# Reshaping a nanobody against a heavy metal-responsive regulator

The target, a heavy metal-responsive transcriptional regulator from Cyanophyceae (possibly one domain of it): MKIGELSSKSQVPIKTIRYYEEIGLLPVPERTEGHFRLFPSETIERLLFIKRLQMLGLSLQEVKECLAVFDRGELPCAELRVKLERHIKATDLQIQELTALRQQLYDTLQNWDENPQPQANIICPNLQI

The starting binder, a 124-residue nanobody: QVQLQESGGGLEQAGDSLRLSCAASGLFFSLYAMGWFRQAPGKEREFVAYIDSDGGITYYTNSVKGRFTISRDNAKNTVYLQMNSLKPEDTAVYYCARQKLGGDPVEEEDYDYWGQGTQVTVSS

Predicted complex (target, then binder):
Amino acid sequence: MKIGELSSKSQVPIKTIRYYEEIGLLPVPERTEGHFRLFPSETIERLLFIKRLQMLGLSLQEVKECLAVFDRGELPCAELRVKLERHIKATDLQIQELTALRQQLYDTLQNWDENPQPQANIICPNLQI
Amino acid sequence: QVQLQESGGGLEQAGDSLRLSCAASGLFFSLYAMGWFRQAPGKEREFVAYIDSDGGITYYTNSVKGRFTISRDNAKNTVYLQMNSLKPEDTAVYYCARQKLGGDPVEEEDYDYWGQGTQVTVSS
Repeated sequence: MKIGELSSKSQVPIKTIRYYEEIGLLPVPERTEGHFRLFPSETIERLLFIKRLQMLGLSLQEVKECLAVFDRGELPCAELRVKLERHIKATDLQIQELTALRQQLYDTLQNWDENPQPQANIICPNLQI
Repeated sequence: QVQLQESGGGLEQAGDSLRLSCAASGLFFSLYAMGWFRQAPGKEREFVAYIDSDGGITYYTNSVKGRFTISRDNAKNTVYLQMNSLKPEDTAVYYCARQKLGGDPVEEEDYDYWGQGTQVTVSS
């Protein structure tokens, strides 16, 4: 199919399809005698796979690595699982940091003195511990 | 909340080099691809360069290929744009932006946080 039909069926903009081709996420398509690119119908699923992984936060380099496994005739499932597990762990660490910050904020307010007295060289008496 | 602050802009002569920096605040910087855009006076903002979240893939608009290099340091939450062989046509306000997950690299609508911009002026 020509790039315009591929864009319509995949809902991926033409500029993005050309970009993915340039960075090696798509195989080089065959050309007609008129020099138009012809994409196999399998390219629709490939574009959707790229978009699904990007929505999960994988980098295009990580997506490219998974596609390389598939292009060798192997299922990329084990490779993908490893990458997803790394992203889960990285996300869990960030959640833990936010949870700790939230608790510090809560603890700071737990003993808040609503009638603080001025103290020499102290900006806020409630923040001394 | 994500805040982006560009720095390093200035006045240069044609043929000179300049390095822009973009400091990001907030969490999850390393999960997101980043882009540089620019806006010349009286023109629409245009895509300049893209780097994916781990730095493994970069992409450039044609007019800067071979002259500009985008890079990132995820430990410092910082994106850089090294601009070599500057031309008067490179004169613009340069913006750093964070791409939405699943966004298109060259579409500015697919970037959700933007810096205030830094001015780059190149005299002939």

The site is mostly helical, taking in target residues between Gln11 and Ile23, Lys51 and Lys64, and His87 and Leu98. Numbering is sequential along each chain, without an antibody scheme.

Every structure and every change in binding here is computed, not measured. Each variant carries substitutions in the binder and is compared with the template, the best design so far. The first template is the starting nanobody, which has no reliably modelled position on the target.

## 1. Asp52Glu and Ile57Met

Is the Asp52Glu, Ile57Met variant a weaker or stronger partner for the target?

Result: Weaker, the prediction says. These CDR2 substitutions lengthen an acid and replace a branched hydrophobic side chain with a flexible one. Neither design docks convincingly, so contacts cannot explain the decline. The template stays.

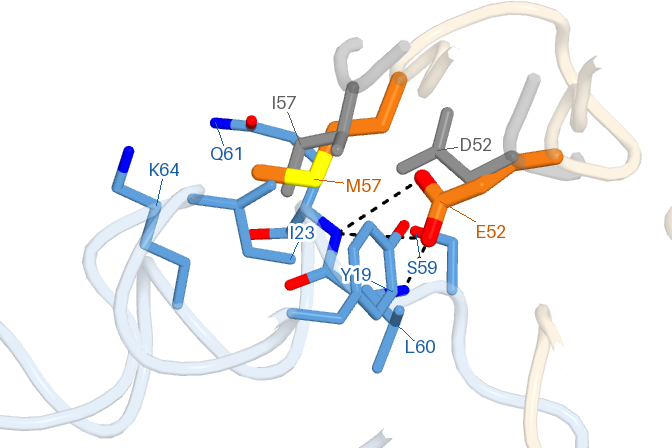
Asp52Glu and Ile57Met near target Tyr19, Ile23, Ser59, Leu60, Gln61 and Lys64, with old side chains gray, new ones orange and target residues blue. Only one of the repeated predictions is pictured each time, with dashes for its possible hydrogen bonds; only those that persist from model to model count as bonds in the text.

## 2. Asp54Ser

If the binder carried Asp54Ser, would its binding get stronger?

Result: No, predicted binding would stay about the same. Trading this CDR2 charge for a small hydroxyl group leaves the pose uncertain, and the template keeps Asp54.

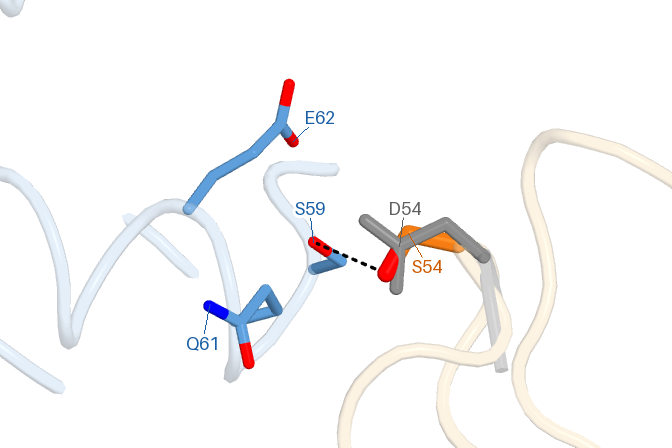
Asp54Ser beside target Ser59, Gln61 and Glu62.

## 3. Ser53Asp and Leu101Phe

Were the binder to carry Ser53Asp and Leu101Phe, how would it fare?

Result: Likely worse than the template, by prediction. CDR2 gains a negative charge and CDR3 an aromatic ring, but no dependable pose shows which matters. Both are dropped.

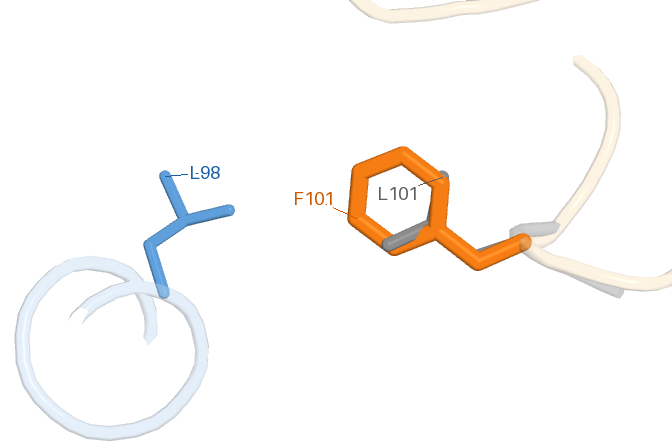
Leu101Phe near target Leu98, with the old binder laid onto the new pose.

## 4. Tyr50Ala and Glu107Ile

Do Tyr50Ala and Glu107Ile make a weaker or stronger partner?

Result: Weaker, as modelled. The pair strips a ring from CDR2 and makes an acidic CDR3 position hydrophobic. With docking still unresolved, the cause is unknown. Neither is kept.

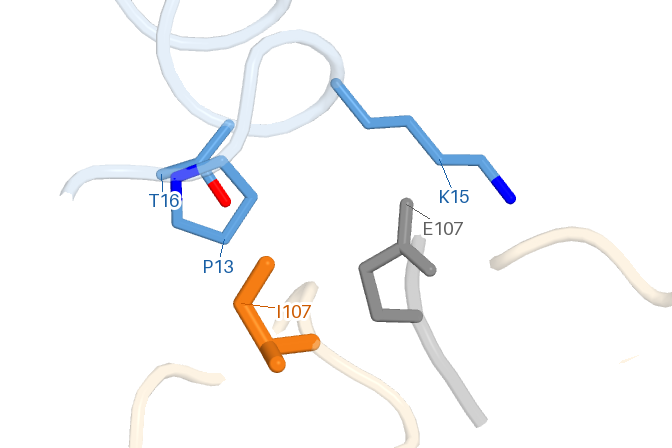
Glu107Ile beside target Pro13, Lys15 and Thr16.

## 5. Tyr50Ile and Tyr59Arg

With Tyr50Ile and Tyr59Arg, would binding get stronger?

Result: No, it is predicted to weaken instead. Two CDR2 tyrosines give way to a branched hydrocarbon and a long, positive side chain. There are no trustworthy contacts to compare, and the template stands.

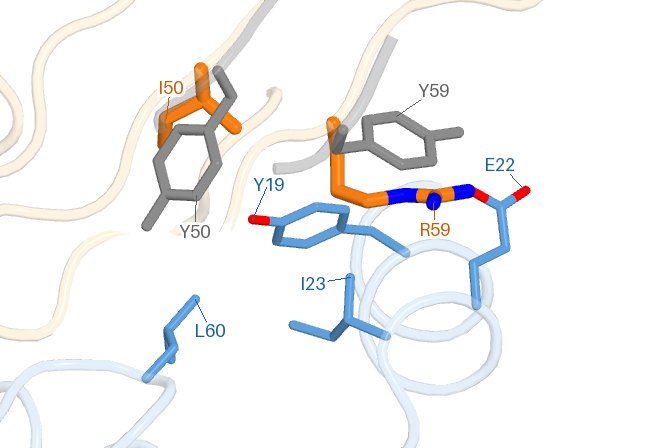
Tyr50Ile and Tyr59Arg near target Tyr19, Glu22, Ile23 and Leu60.

## 6. Asp54Gly

How would a binder carrying Asp54Gly fare?

Result: Its computed binding is on par with the template's. Glycine removes the side chain and frees the CDR2 backbone, yet the pose remains unsettled. As with serine, losing the charge makes little difference in this background. Asp54 stays.

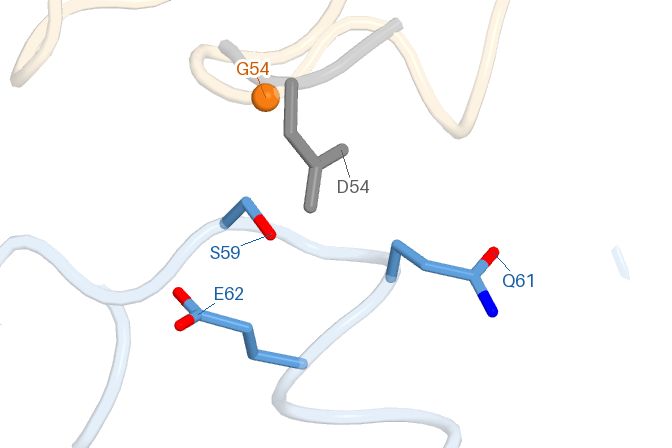
Asp54Gly beside target Ser59, Gln61 and Glu62.

## 7. Tyr50Leu and Asp52Phe

Is the Tyr50Leu, Asp52Phe variant a weaker or stronger partner?

Result: Weaker, it appears from the model. CDR2 becomes more hydrophobic without finding a clear placement, and the pair is discarded. Alanine, isoleucine and leucine at binder position 50 have all accompanied declines. That hints at a preference for tyrosine, though each came with another substitution.

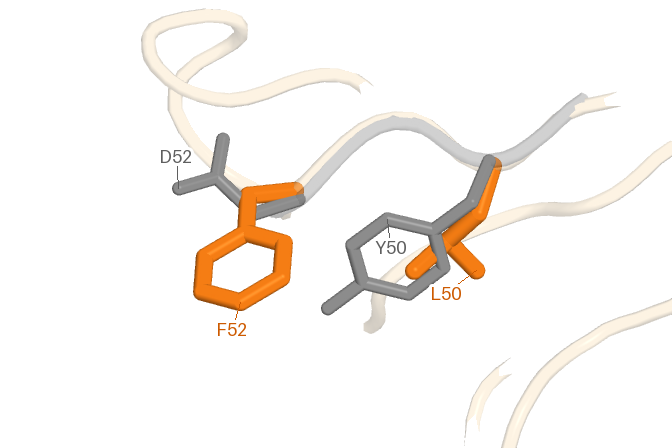
Tyr50Leu and Asp52Phe, with the old binder laid onto the new pose and no target residue close enough to draw.

## 8. Phe28Tyr and Ile57Ala

If the binder carried Phe28Tyr and Ile57Ala, would it bind more strongly?

Result: No, weaker binding is expected. One substitution adds a hydroxyl in CDR1, and the other trims hydrophobic bulk from CDR2. The uncertain pose offers no explanation, so the starting sequence remains the template.

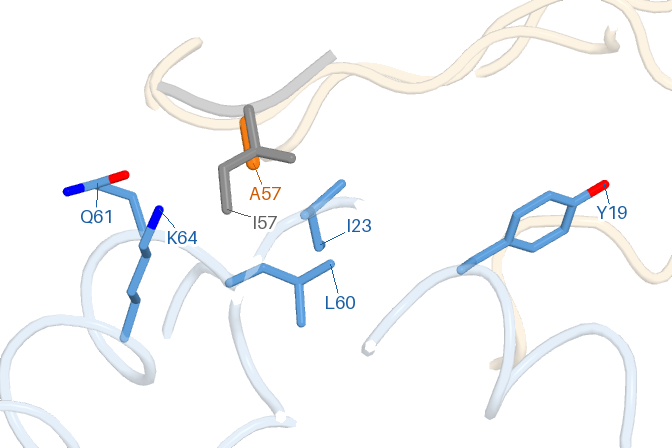
Ile57Ala near target Tyr19, Ile23, Leu60, Gln61 and Lys64.

## 9. Leu31Arg and Asp104Tyr

Were the binder to carry Leu31Arg and Asp104Tyr, how would it compare?

Result: Better than the template, by prediction, and a credible pose emerges. Arg31 in CDR1 hydrogen-bonds to the target's Thr91 and Gln94, which leucine's side chain could not do. Tyr104 in CDR3 rests against target Val12, Pro13 and Thr16, a largely nonpolar patch that plausibly suits a ring better than a charged aspartate. Either substitution or both may be responsible. This variant becomes the template.

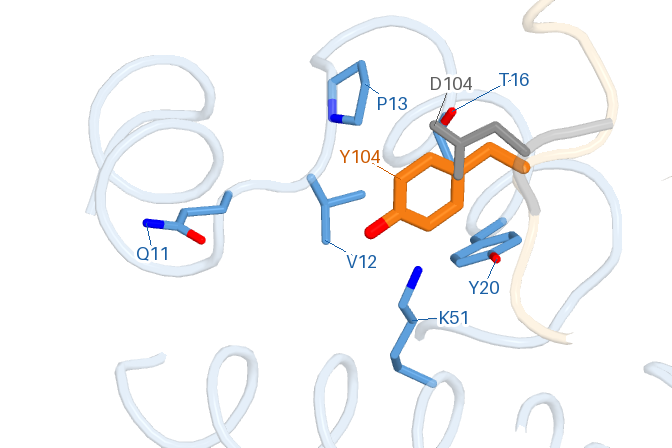
Asp104Tyr among target Gln11, Val12, Pro13, Thr16, Tyr20 and Lys51.

## 10. Gly102Ser and Val106Ala

Do Gly102Ser and Val106Ala give a weaker or stronger partner?

Result: Weaker, in the model. Gly102 in CDR3 hydrogen-bonds through its backbone to target Lys51, whereas serine loses that bond and leans on target Gln54 and Met55. Val106 lies against target Lys15, which the shorter alanine only grazes. Binder Leu101 also leaves target Gly57, and binder Glu107 leaves target Pro13, suggesting that the whole loop sits less well. Neither substitution is kept.

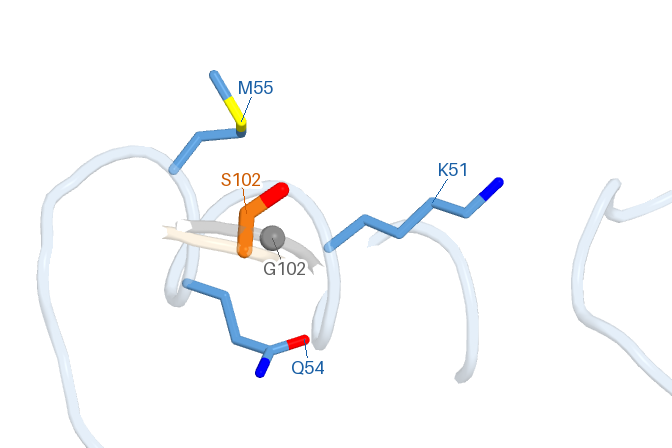
Gly102Ser beside target Lys51, Gln54 and Met55.

## 11. Thr58Ser and Tyr104Phe

With Thr58Ser and Tyr104Phe, would binding get stronger?

Result: No, computed binding would hardly change. Phe104 covers target Val12, Pro13 and Thr16 just as tyrosine does, implying that the ring matters more than its hydroxyl. In CDR2, Ser58 gives up threonine's faint contact with target Ile23, and elsewhere binder Leu101 loses target Gly57. The template is retained.

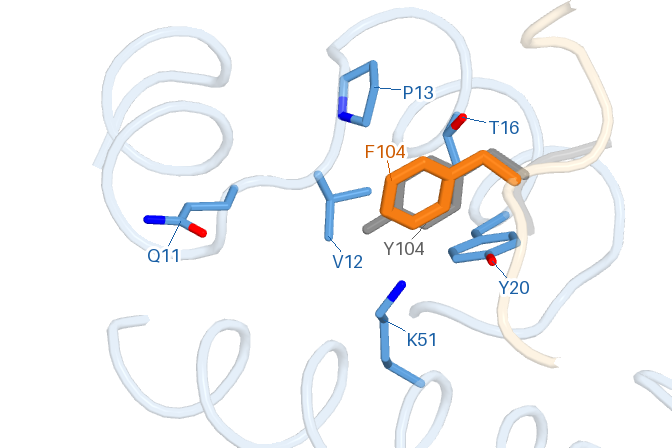
Tyr104Phe among target Gln11, Val12, Pro13, Thr16, Tyr20 and Lys51.

## 12. Phe28Glu and Tyr59Ile

How would the binder fare with Phe28Glu and Tyr59Ile?

Result: Far better than the template, the prediction indicates. In CDR1, Glu28 touches target Gln94 as phenylalanine did. In CDR2, Tyr59 lies against target Tyr19 and Glu22, while isoleucine keeps Tyr19 and exchanges Glu22 for Ile23, plausibly a better hydrophobic match.

CDR3 contacts shift too: binder Leu101 gains target Met55, and binder Val106 replaces Pro105 against target Tyr19. The two substitutions cannot be credited separately, and both enter the template.

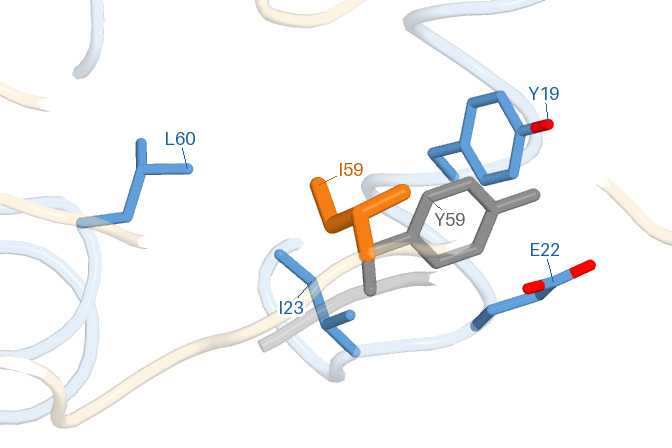
Tyr59Ile near target Tyr19, Glu22, Ile23 and Leu60.

## 13. Ile57Thr and Gln99Tyr

Is the Ile57Thr, Gln99Tyr variant a weaker or stronger partner?

Result: Much weaker, as predicted. Ile57 nestles against target Ile23, Leu60 and Gln61. Threonine keeps Leu60 and hydrogen-bonds to Gln61's backbone and side chain, but loses Ile23. In CDR3, Tyr99 hydrogen-bonds to target Gln54, which glutamine only brushes.

Elsewhere, binder Arg31 gains contact with target Gln94, and binder Tyr104 bonds to the backbone of target Gln11, but binder Gly102 loses its bond to target Lys51. The new hydrogen bonds seemingly cannot repay that loss and the reduced hydrophobic packing. The template stays.

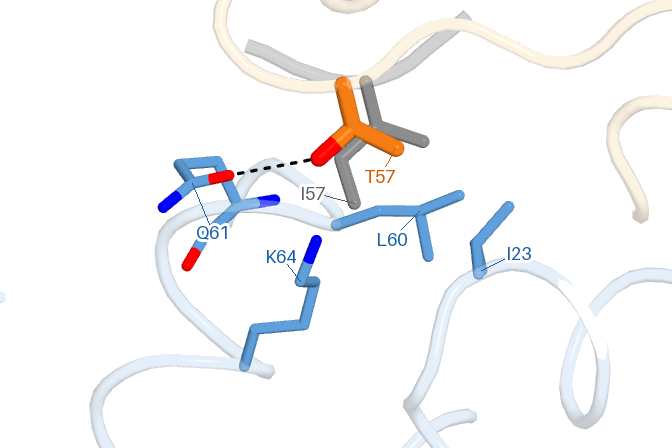
Ile57Thr beside target Ile23, Leu60, Gln61 and Lys64.

## 14. Tyr104Arg and Glu107Phe

If the binder carried Tyr104Arg and Glu107Phe, would its binding get stronger?

Result: No, it is predicted to weaken sharply, and the pose becomes unreliable. In the template, Tyr104 covers target Val12, Pro13 and Thr16, and Glu107 also touches Pro13. Arginine may be a poor match for that nonpolar patch, or phenylalanine may crowd it. Both are rejected.

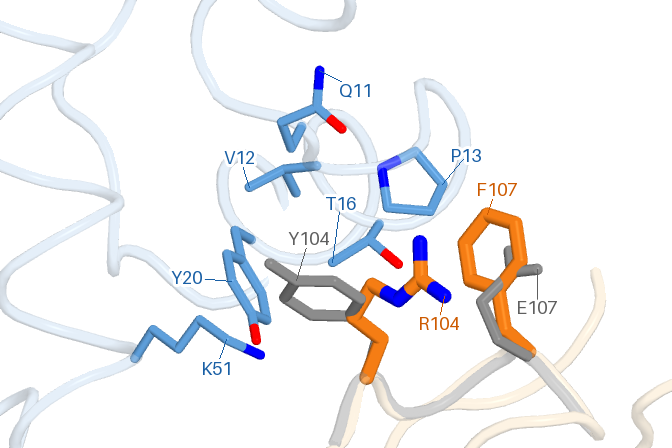
Tyr104Arg and Glu107Phe near target Gln11, Val12, Pro13, Thr16, Tyr20 and Lys51, with the variant laid onto the earlier design's pose.

## 15. Val106Gln

Were the binder to carry Val106Gln, how would it fare?

Result: Better than the template, as computed. Valine at this CDR3 position contacts target Tyr19. Glutamine keeps that contact, extends along target Lys15 and Thr16, and hydrogen-bonds to Thr16. This lone substitution earns the credit, probably by adding reach and a polar bond without sacrificing packing. It joins the template.

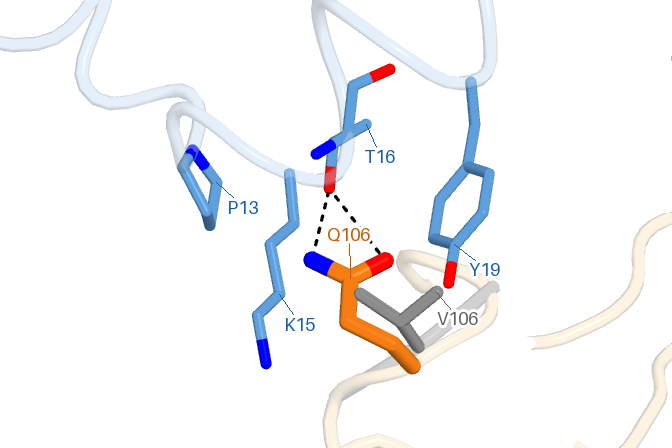
Val106Gln beside target Pro13, Lys15, Thr16 and Tyr19.

## 16. Leu101Phe and Gly102Asp

Do Leu101Phe and Gly102Asp make a weaker or stronger partner?

Result: Far weaker, the model suggests, with no credible pose left. The template's Leu101 fits against target Met55 and Gly57, while Gly102 uses its backbone to hydrogen-bond to target Lys51 and the backbone of Gln54. Added bulk may prevent this close approach, though either substitution could be the cause. Neither is adopted.

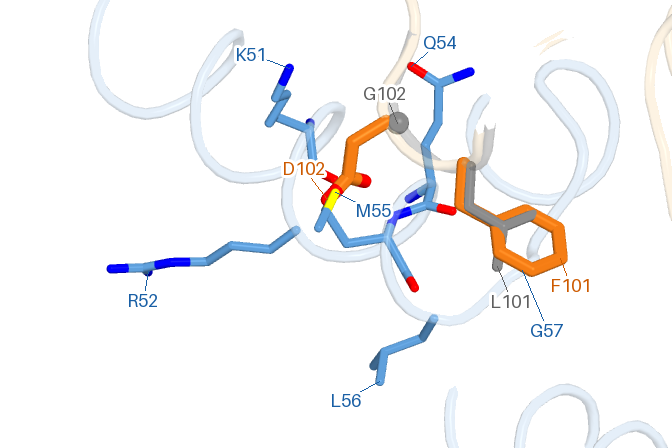
Leu101Phe and Gly102Asp near target Lys51, Arg52, Gln54, Met55, Leu56 and Gly57, with the variant laid onto the earlier design's pose.

## The best design

Variant 15 is the best overall, carrying Phe28Glu, Leu31Arg, Tyr59Ile, Asp104Tyr and Val106Gln. It has a confidently modelled interface and is predicted to bind far better than the starting nanobody.

Its sequence: QVQLQESGGGLEQAGDSLRLSCAASGLEFSRYAMGWFRQAPGKEREFVAYIDSDGGITIYTNSVKGRFTISRDNAKNTVYLQMNSLKPEDTAVYYCARQKLGGYPQEEEDYDYWGQGTQVTVSS

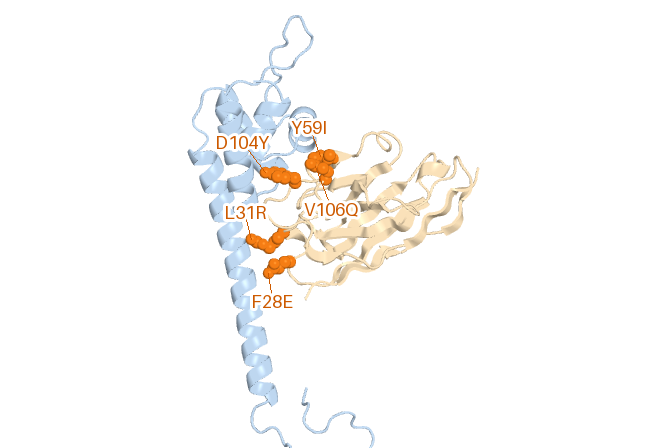
The final complex, with the target pale blue, the binder pale orange and side chains that differ from the start as orange spheres.

## What this target wants

In CDR3, the predictions favor an aromatic ring at 104 over the target's Val12, Pro13 and Thr16, and glutamine at 106 along its Lys15, Thr16 and Tyr19. They also favor keeping Leu101 against target Met55 and Gly57, with glycine at 102 for backbone bonds to target Lys51 and Gln54.

In CDR2, they favor hydrophobic side chains facing the target's Tyr19, Ile23 and Leu60: isoleucine at 57 and 59, and tyrosine at 50. Binder Asp52 hydrogen-bonds to the backbone of target Gln61, and Arg31 in CDR1 bonds to target Thr91. The framework adds Phe47 against target Tyr19 and a salt bridge from Lys65 to target Glu22, both untested.

The predictions argue against extra bulk at binder positions 101 and 102, charge at 104, and smaller or polar side chains at 57. These warnings come from paired substitutions, so they are less certain than the preference for glutamine over valine at 106.